Fitting an Antibody to Thiamine Diphosphokinase

How can one antibody cover a tryptophan and a hydrophobic patch while satisfying the amides and charges beside them? This site on Eubacterium thiamine diphosphokinase poses that problem: burying nonpolar surface pays, but polar groups stripped of water need new partners.

Target sequence: MLSVERAVESGYNEIEIFGGTGGRIDHTVANFQTMLWASKQNVKIKMTDKNHVYFMITNDTLEIKGKDGADLSVFAFGGDAKGVTIKGGKYQAENVTLTMDNPTAVSNSFIGKKVRISVESGSLLVIAAK

Starting antibody Fv: VH: EVQLVQSGAEVKKPGSSVKVSCKASGGSFSNALVSWVRQAPGQGLEWMGGILIIFNVTNYAQKFQGRVTITADESTSTAYMELSSLRSEDTAVYYCARVEQSGNKEKVSWGQGTLVTVSS VL: NFMLTQPHSVSESPGKTVTISCTRSSGSIGGYFVYWYQQRPGSAPTTVIYRYTERPSGVPDRFSGSIDSSSNSASLTISGLKTEDEADYYCQSASGSDNLRVFGGGTKLTVL

Predicted structure:
Amino acid sequence: MLSVERAVESGYNEIEIFGGTGGRIDHTVANFQTMLWASKQNVKIKMTDKNHVYFMITNDTLEIKGKDGADLSVFAFGGDAKGVTIKGGKYQAENVTLTMDNPTAVSNSFIGKKVRISVESGSLLVIAAK
Amino acid sequence: EVQLVQSGAEVKKPGSSVKVSCKASGGSFSNALVSWVRQAPGQGLEWMGGILIIFNVTNYAQKFQGRVTITADESTSTAYMELSSLRSEDTAVYYCARVEQSGNKEKVSWGQGTLVTVSS
Amino acid sequence: NFMLTQPHSVSESPGKTVTISCTRSSGSIGGYFVYWYQQRPGSAPTTVIYRYTERPSGVPDRFSGSIDSSSNSASLTISGLKTEDEADYYCQSASGSDNLRVFGGGTKLTVL
Repeated sequence: MLSVERAVESGYNEIEIFGGTGGRIDHTVANFQTMLWASKQNVKIKMTDKNHVYFMITNDTLEIKGKDGADLSVFAFGGDAKGVTIKGGKYQAENVTLTMDNPTAVSNSFIGKKVRISVESGSLLVIAAK
Repeated sequence: EVQLVQSGAEVKKPGSSVKVSCKASGGSFSNALVSWVRQAPGQGLEWMGGILIIFNVTNYAQKFQGRVTITADESTSTAYMELSSLRSEDTAVYYCARVEQSGNKEKVSWGQGTLVTVSS
Repeated sequence: NFMLTQPHSVSESPGKTVTISCTRSSGSIGGYFVYWYQQRPGSAPTTVIYRYTERPSGVPDRFSGSIDSSSNSASLTISGLKTEDEADYYCQSASGSDNLRVFGGGTKLTVL
């Protein structure tokens, strides 16, 4: 199975999780933790499996496009994320705070245009369905 | 505390290659970012590239793309930088720098530097 | 590509405060962390500030870092200057396109 890139930003280092069925949830959590640390070192990681693309951004802006109707989820990771703005998806958010302390994620979807996701302070895990 | 010990000074001819090692003692090797930075005589610091060891992710400055290779050997806790097709302009001190997470802080270490002289 | 511009030199008397600027030519200063390095003559660099404002263990609290989005710059501030602070100081940041990392040109601090 081939990875499909959906990010429009260059400079991301792509890592394929084989088969999209990589299986181990504990490895997935560990990978997100490493992506968080890497983002704080100015090392941008894009992780891809069969069904999803994963990004971690810290004090940064991400622009991505996806298939119309595909799911897009945005989570605070490693702490509270402040100044979160999401534009170009089905739902807009402007200067909101996301907390890490529960599964209440900002659920969104692509609507045929680029989605711009930014955070002023903190980190976001961004998950885009293929 | 992590210490980085680099290989010794080298004198090289133009057109040859050099491979500089950077051995870490202490710390967690796999959750580290190792960068290579050089400094020509009388000049400032220049970033060459780096490796995020756990994912084996390498990035190179565009200036060195195609001439530089950065690797790591987890079994010996050693990172390497190899620079090929050497020119006299490559005469510099080459540093490794290592960053790792330690609790809520970063541990940052620099190697002592390796002088590479390129002369005919 | 982008550049980080630092003053070539700054000087100040012992006990006083100096600020060294690092101005980013394109892209936001807040987009990628800024690091500060000290290099005394004949020595390897050491890191004095990471991630804009944080100090590694062993770095005195008279070293502080900041950013200013309006001027698109980062600053290293050294208060209570000591003669041992005389060194070259470099800032560093990155760009997401092409994984480019850039050092500023360096600032020679003289403590008179």

All structures and binding effects here come from computer prediction, with no laboratory measurement. Numbering is sequential along each chain. Antibody residues are marked heavy-chain or light-chain, and unmarked residues are the target's. Each mutant is built on and compared with the current lead, initially the starting antibody.

What happens on changing heavy-chain Val99 to Ile, in CDR-H3, where valine grazes Trp37 and Gln41?

Prediction: The modelled interface deteriorates. No reliable pose emerges to explain why.

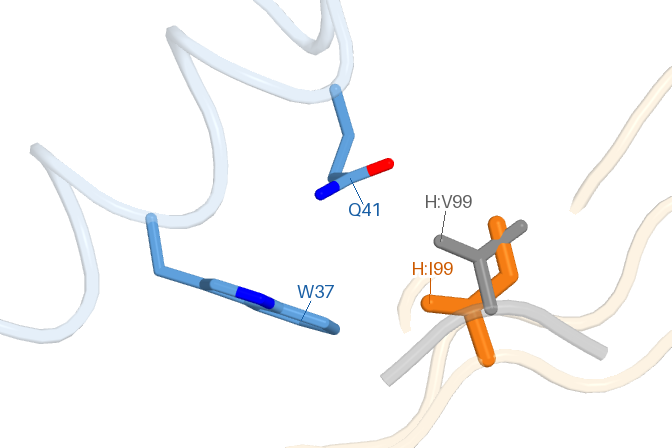
Heavy-chain Val99 (gray) to Ile (orange), with target Trp37 and Gln41 (blue). The close-ups each come from a single predicted structure, whose polar contacts are dashed; only those that persist from model to model count as bonds in the text.

Heavy-chain Glu106, also in CDR-H3, hydrogen-bonds to Gln41. What if it becomes Tyr?

Prediction: A large predicted loss, with no dependable pose. A bulky ring may be a poor substitute for the carboxylate.

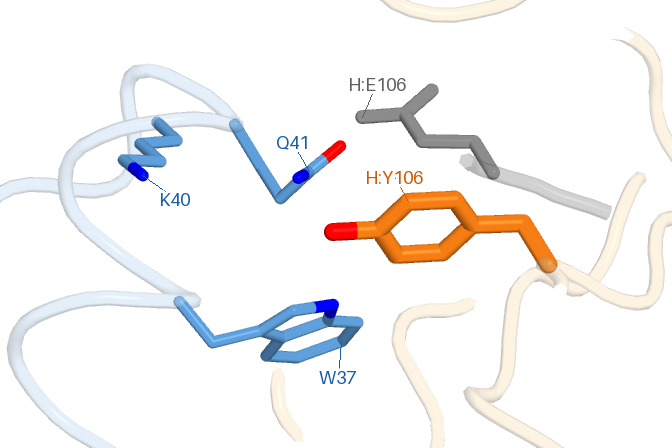
Heavy-chain Glu106 to Tyr, with Trp37, Lys40 and Gln41.

How about heavy-chain Asn59 to Val, replacing a CDR-H2 amide that hydrogen-bonds to Asn13?

Prediction: The substitution is predicted to be tolerated, but is not kept. Valine finds no lasting contact and the antibody shifts, losing some contacts while the light-chain Ser95 backbone bonds to Asn42, perhaps in compensation.

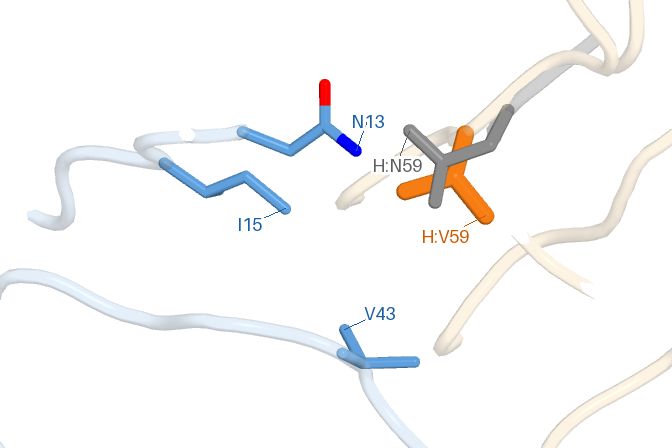
Heavy-chain Asn59 to Val, with Asn13, Ile15 and Val43.

Heavy-chain Glu100 in CDR-H3 only brushes Trp37. What does shortening it to Asp do?

Prediction: Predicted affinity holds steady, and the current lead stays. Aspartate is equally peripheral, which may explain this, although light-chain Asn99 gains a bond to the Gly11 backbone.

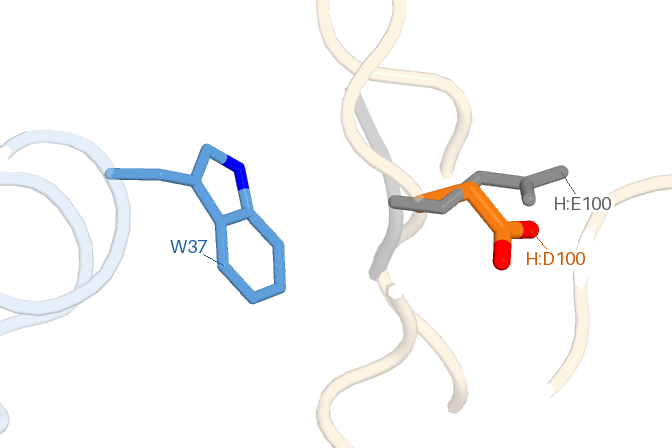
Heavy-chain Glu100 to Asp, with Trp37.

Its neighbor, heavy-chain Gln101, both hydrogen-bonds to Trp37 and lies against it. How does Pro fare?

Prediction: A predicted gain makes this the current lead. Proline gives up the hydrogen bond but still rests on Trp37; its rigid ring may steady the loop.

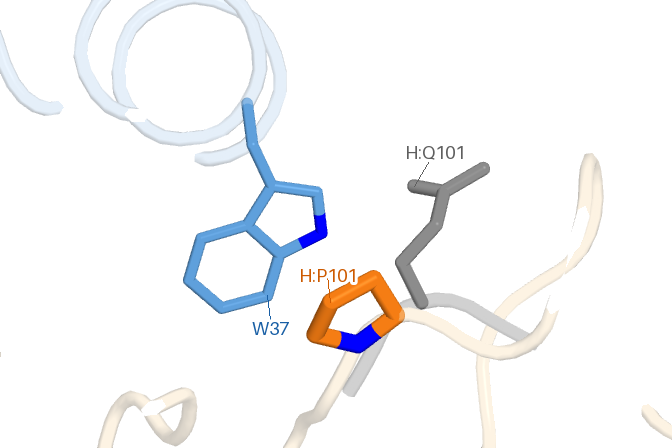
Heavy-chain Gln101 to Pro, with Trp37.

What about combining heavy-chain Thr58 to Gln, heavy-chain Glu106 to Val and light-chain Tyr32 to Lys? The threonine skims Asn13, the glutamate bonds to Gln41, and the CDR-L1 tyrosine touches Asn42 and hydrogen-bonds to Lys44.

Prediction: This mutant is far less likely to bind, by the model, and its placement is uncertain. Losing the carboxylate is one suspect, but no substitution is isolated.

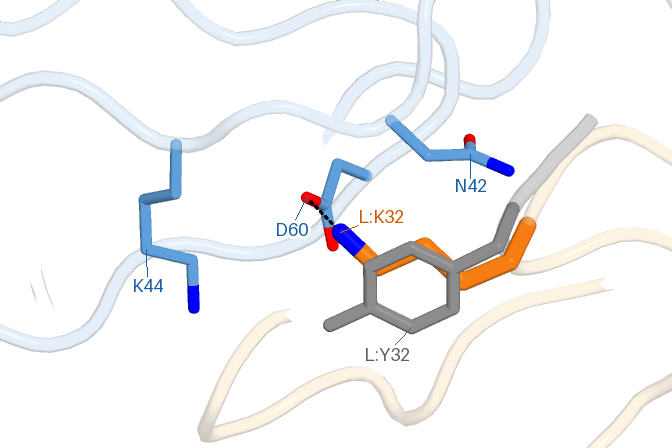
Light-chain Tyr32 to Lys, with Asn42, Lys44 and Asp60.

What of heavy-chain Phe55 to Leu, heavy-chain Glu106 to Lys and light-chain Tyr32 to Arg? The CDR-H2 phenylalanine covers Ile15, Thr34 and Met47; the others make the contacts just described.

Prediction: Predicted affinity decreases sharply, and no clear pose results. A smaller hydrophobe or added positive charge near the target's lysines could be responsible.

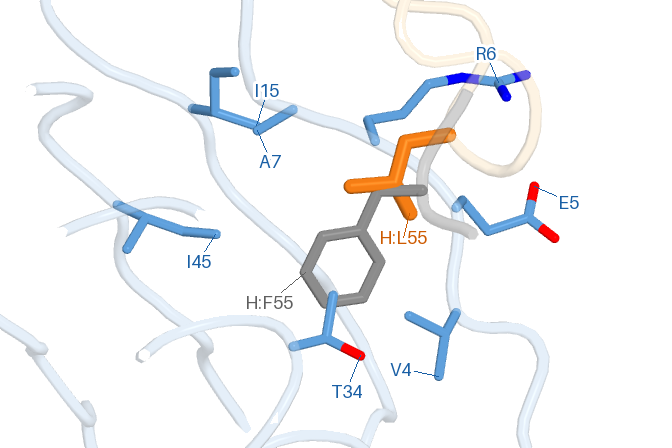
Heavy-chain Phe55 to Leu, with Ile15, Thr34 and Ile45.

And heavy-chain Glu106 to Asp, shortening the acid that bonds to Gln41?

Prediction: The modelled interface improves, and the substitution is kept. Aspartate hydrogen-bonds to both Gln41 and Trp37 and nestles against the indole. Light-chain bonds form to target Gly11, Gln41 and Asn59, while heavy-chain Leu52 leaves Trp37. The shorter acid probably fits the indole NH better.

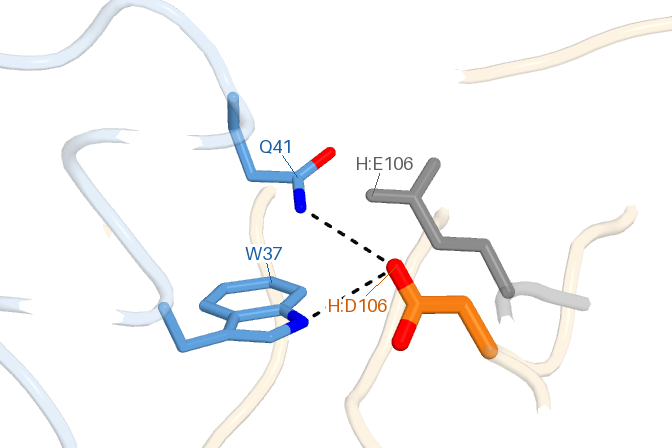
Heavy-chain Glu106 to Asp, with Trp37 and Gln41.

Light-chain Arg51 in CDR-L2 leans on Lys40, positive beside positive. What follows if it becomes Phe?

Prediction: The change is predicted to be damaging. Phenylalanine contacts Lys40 and Gln41, but hydrogen bonds elsewhere to target Gln41, Asn42 and Asn59 disappear. Together these losses may outweigh any relief of repulsion.

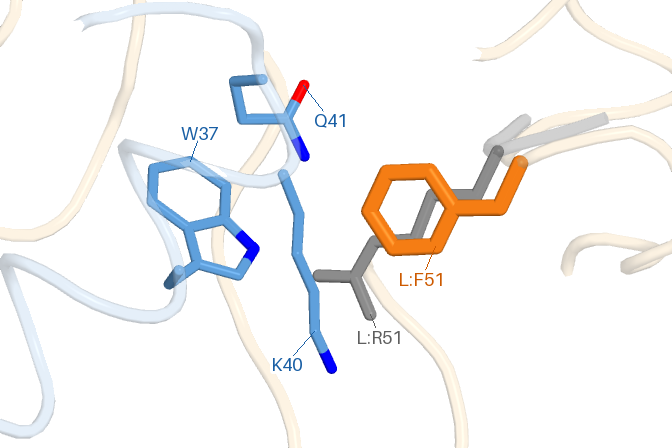
Light-chain Arg51 to Phe, with Trp37, Lys40 and Gln41.

Light-chain Gly31 in CDR-L1 scarcely reaches target Thr58 and Asn59. What does Arg do here?

Prediction: Modelled binding is essentially unchanged, so the current lead stands. Arginine forms a salt bridge with Asp60, perhaps offset by the cost of ordering and desolvating a long side chain.

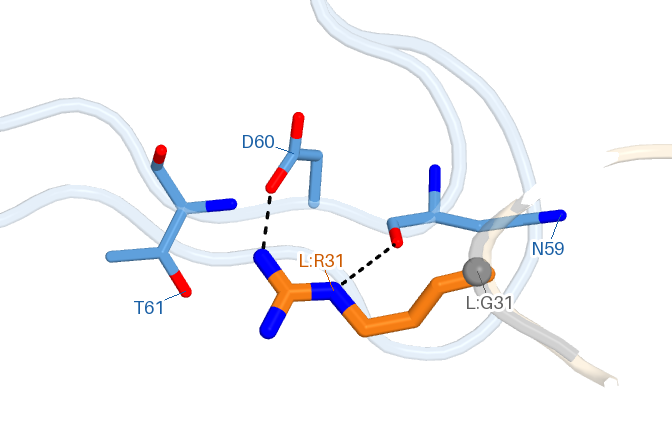
Light-chain Gly31 to Arg, with target Asn59, Asp60 and Thr61.

What if heavy-chain Asn59, the partner of Asn13, becomes Tyr?

Prediction: Predicted affinity decreases. The ring settles on Val43 without bonding to Asn13, and light-chain bonds to target Gln41 and Asn59 vanish, suggesting that its bulk disturbs the wider fit.

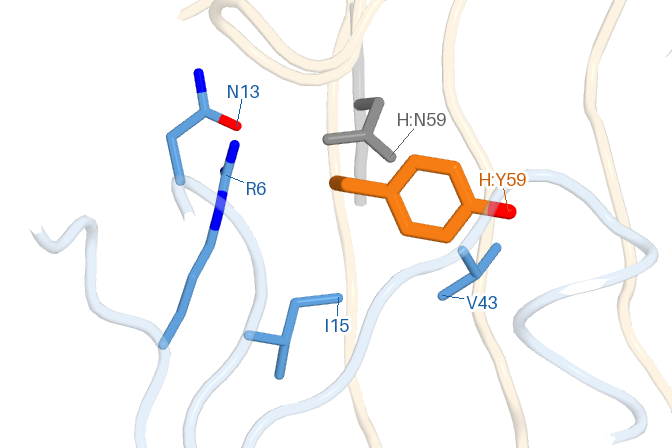
Heavy-chain Asn59 to Tyr, with Arg6, Asn13, Ile15 and Val43.

And heavy-chain Asn59 to Thr, offering Asn13 a hydroxyl in place of the amide?

Prediction: The result is a predicted loss. Threonine hardly reaches Asn13, and light-chain Asn99 loses its bond to Gly11. Since valine was tolerated in an earlier lead, the missing Asn13 bond is not a full explanation.

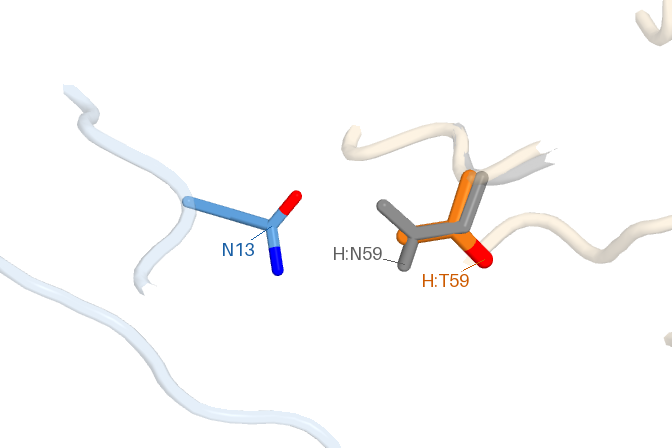
Heavy-chain Asn59 to Thr, with Asn13.

Light-chain Tyr32 now rests only on Asn42. How does Asp compare?

Prediction: It is about as likely to bind, by the model, and is not adopted. Aspartate makes only glancing contact with Asn42, so the ring seems dispensable.

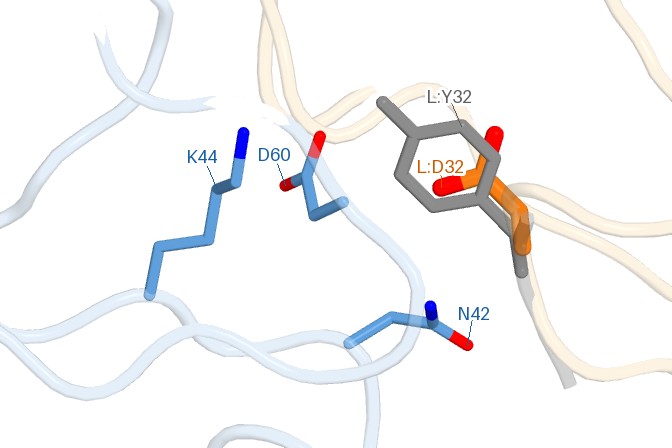
Light-chain Tyr32 to Asp, with Asn42, Lys44 and Asp60.

What comes of heavy-chain Val57 to Thr, heavy-chain Pro101 to Leu and light-chain Arg101 to Leu together? The valine touches Asn13, the proline meets Trp37, and the CDR-L3 arginine hydrogen-bonds to the backbone of Gln41 and Asn42.

Prediction: The modelled interface deteriorates severely, leaving no trustworthy pose. A leucine side chain cannot replace arginine's hydrogen bonds, though any of the substitutions could contribute.

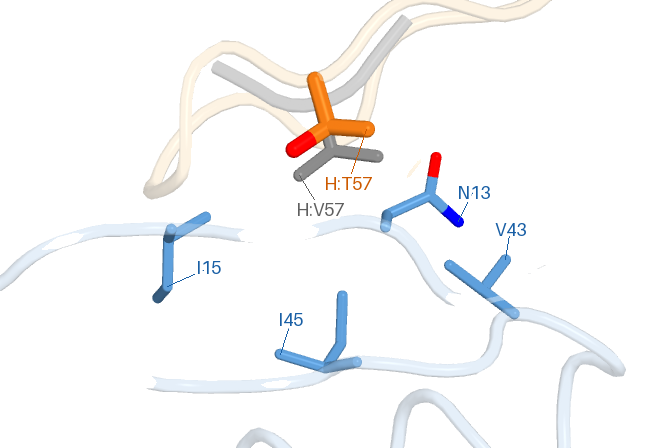
Heavy-chain Val57 to Thr, overlaid on the earlier pose, with Asn13, Ile15, Val43 and Ile45.

What about heavy-chain Val99 to Ile with light-chain Gly31 to Arg and light-chain Leu100 to Ser? The valine now lies against Trp37, the glycine grazes target Thr58 and Asn59, and the CDR-L3 leucine has no consistent contact.

Prediction: The combination is predicted to be advantageous and becomes the current lead. Isoleucine stays on Trp37, arginine pairs with Asp60 and bonds to the target's Asn59 backbone, and serine remains unengaged. Heavy-chain Asp106 loses its bond to Gln41. Neither the isoleucine nor the arginine helped alone, so the serine, the combination or the remodelled CDR-H3 may matter.

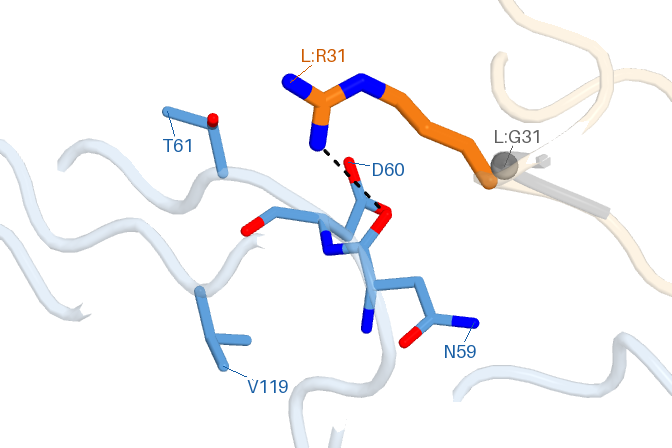
Light-chain Gly31 to Arg, with target Asn59, Asp60, Thr61 and Val119.

Light-chain Tyr35 in CDR-L1 hydrogen-bonds to Gln41 and the Lys40 backbone. What if it becomes Leu?

Prediction: Predicted affinity increases, and leucine is carried forward. It has no persistent target contact, so the contacts do not explain the gain.

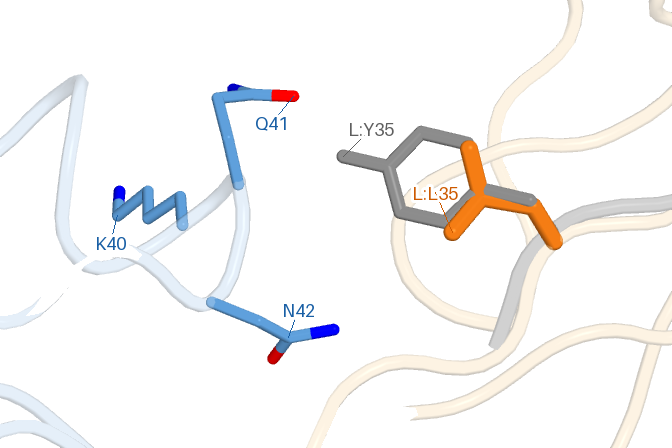
Light-chain Tyr35 to Leu, with Lys40, Gln41 and Asn42.

How does light-chain Tyr32 to Leu fare, where the ring lies against Asn42?

Prediction: There is no appreciable predicted change, and tyrosine stays. Leucine also covers Asn42, apparently well enough, although light-chain Arg31 sits less snugly on Asp60.

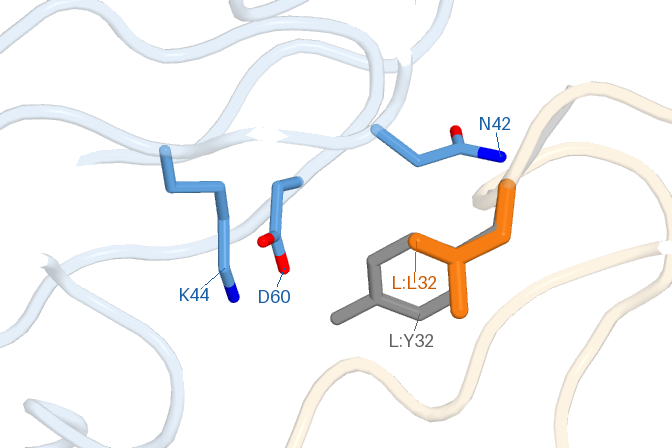
Light-chain Tyr32 to Leu, with Asn42, Lys44 and Asp60.

The best design overall combines heavy-chain Val99 to Ile, Gln101 to Pro and Glu106 to Asp with light-chain Gly31 to Arg, Tyr35 to Leu and Leu100 to Ser. It shows a large predicted gain over the start, with a confidently modelled interface.

Final sequence: VH: EVQLVQSGAEVKKPGSSVKVSCKASGGSFSNALVSWVRQAPGQGLEWMGGILIIFNVTNYAQKFQGRVTITADESTSTAYMELSSLRSEDTAVYYCARIEPSGNKDKVSWGQGTLVTVSS VL: NFMLTQPHSVSESPGKTVTISCTRSSGSIGRYFVLWYQQRPGSAPTTVIYRYTERPSGVPDRFSGSIDSSSNSASLTISGLKTEDEADYYCQSASGSDNSRVFGGGTKLTVL

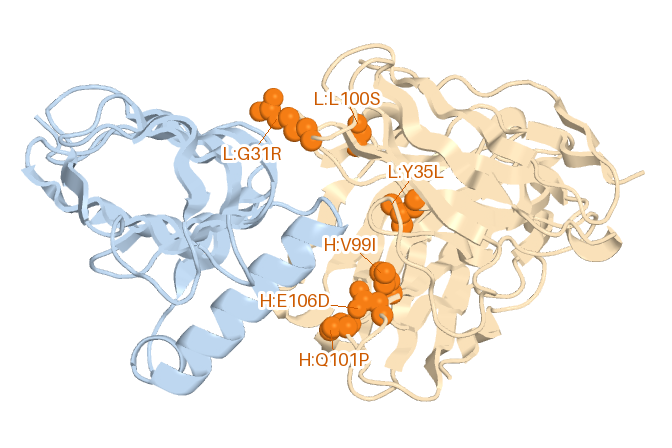
The final complex, with the target pale blue, the antibody pale orange and substituted side chains as orange spheres.

What, then, does this target want? The predictions favor surrounding Trp37 with nonpolar side chains, here heavy-chain Leu33, Leu52, Ile99 and Pro101, plus a short acid, heavy-chain Asp106, to hydrogen-bond with the indole. The favored design retains aromatic heavy-chain Phe55 over Ile15, Thr34 and Ile45, and the heavy-chain Asn59 amide opposite Asn13. Light-chain Phe33 and Arg51 flank Lys40, light-chain Arg101 donates hydrogen bonds to the Gln41 and Asn42 backbone, and light-chain Arg31 pairs with Asp60, though that bridge alone brings no predicted gain. Leucine is preferred to tyrosine at light-chain position 35, while light-chain position 32 accepts Asp or Leu.

The predictions discourage Tyr or Thr at heavy-chain position 59 and Phe at light-chain position 51. Above all, they favor keeping an acid at heavy-chain position 106: every mutant without one suffers a large predicted loss, although only tyrosine is tested alone.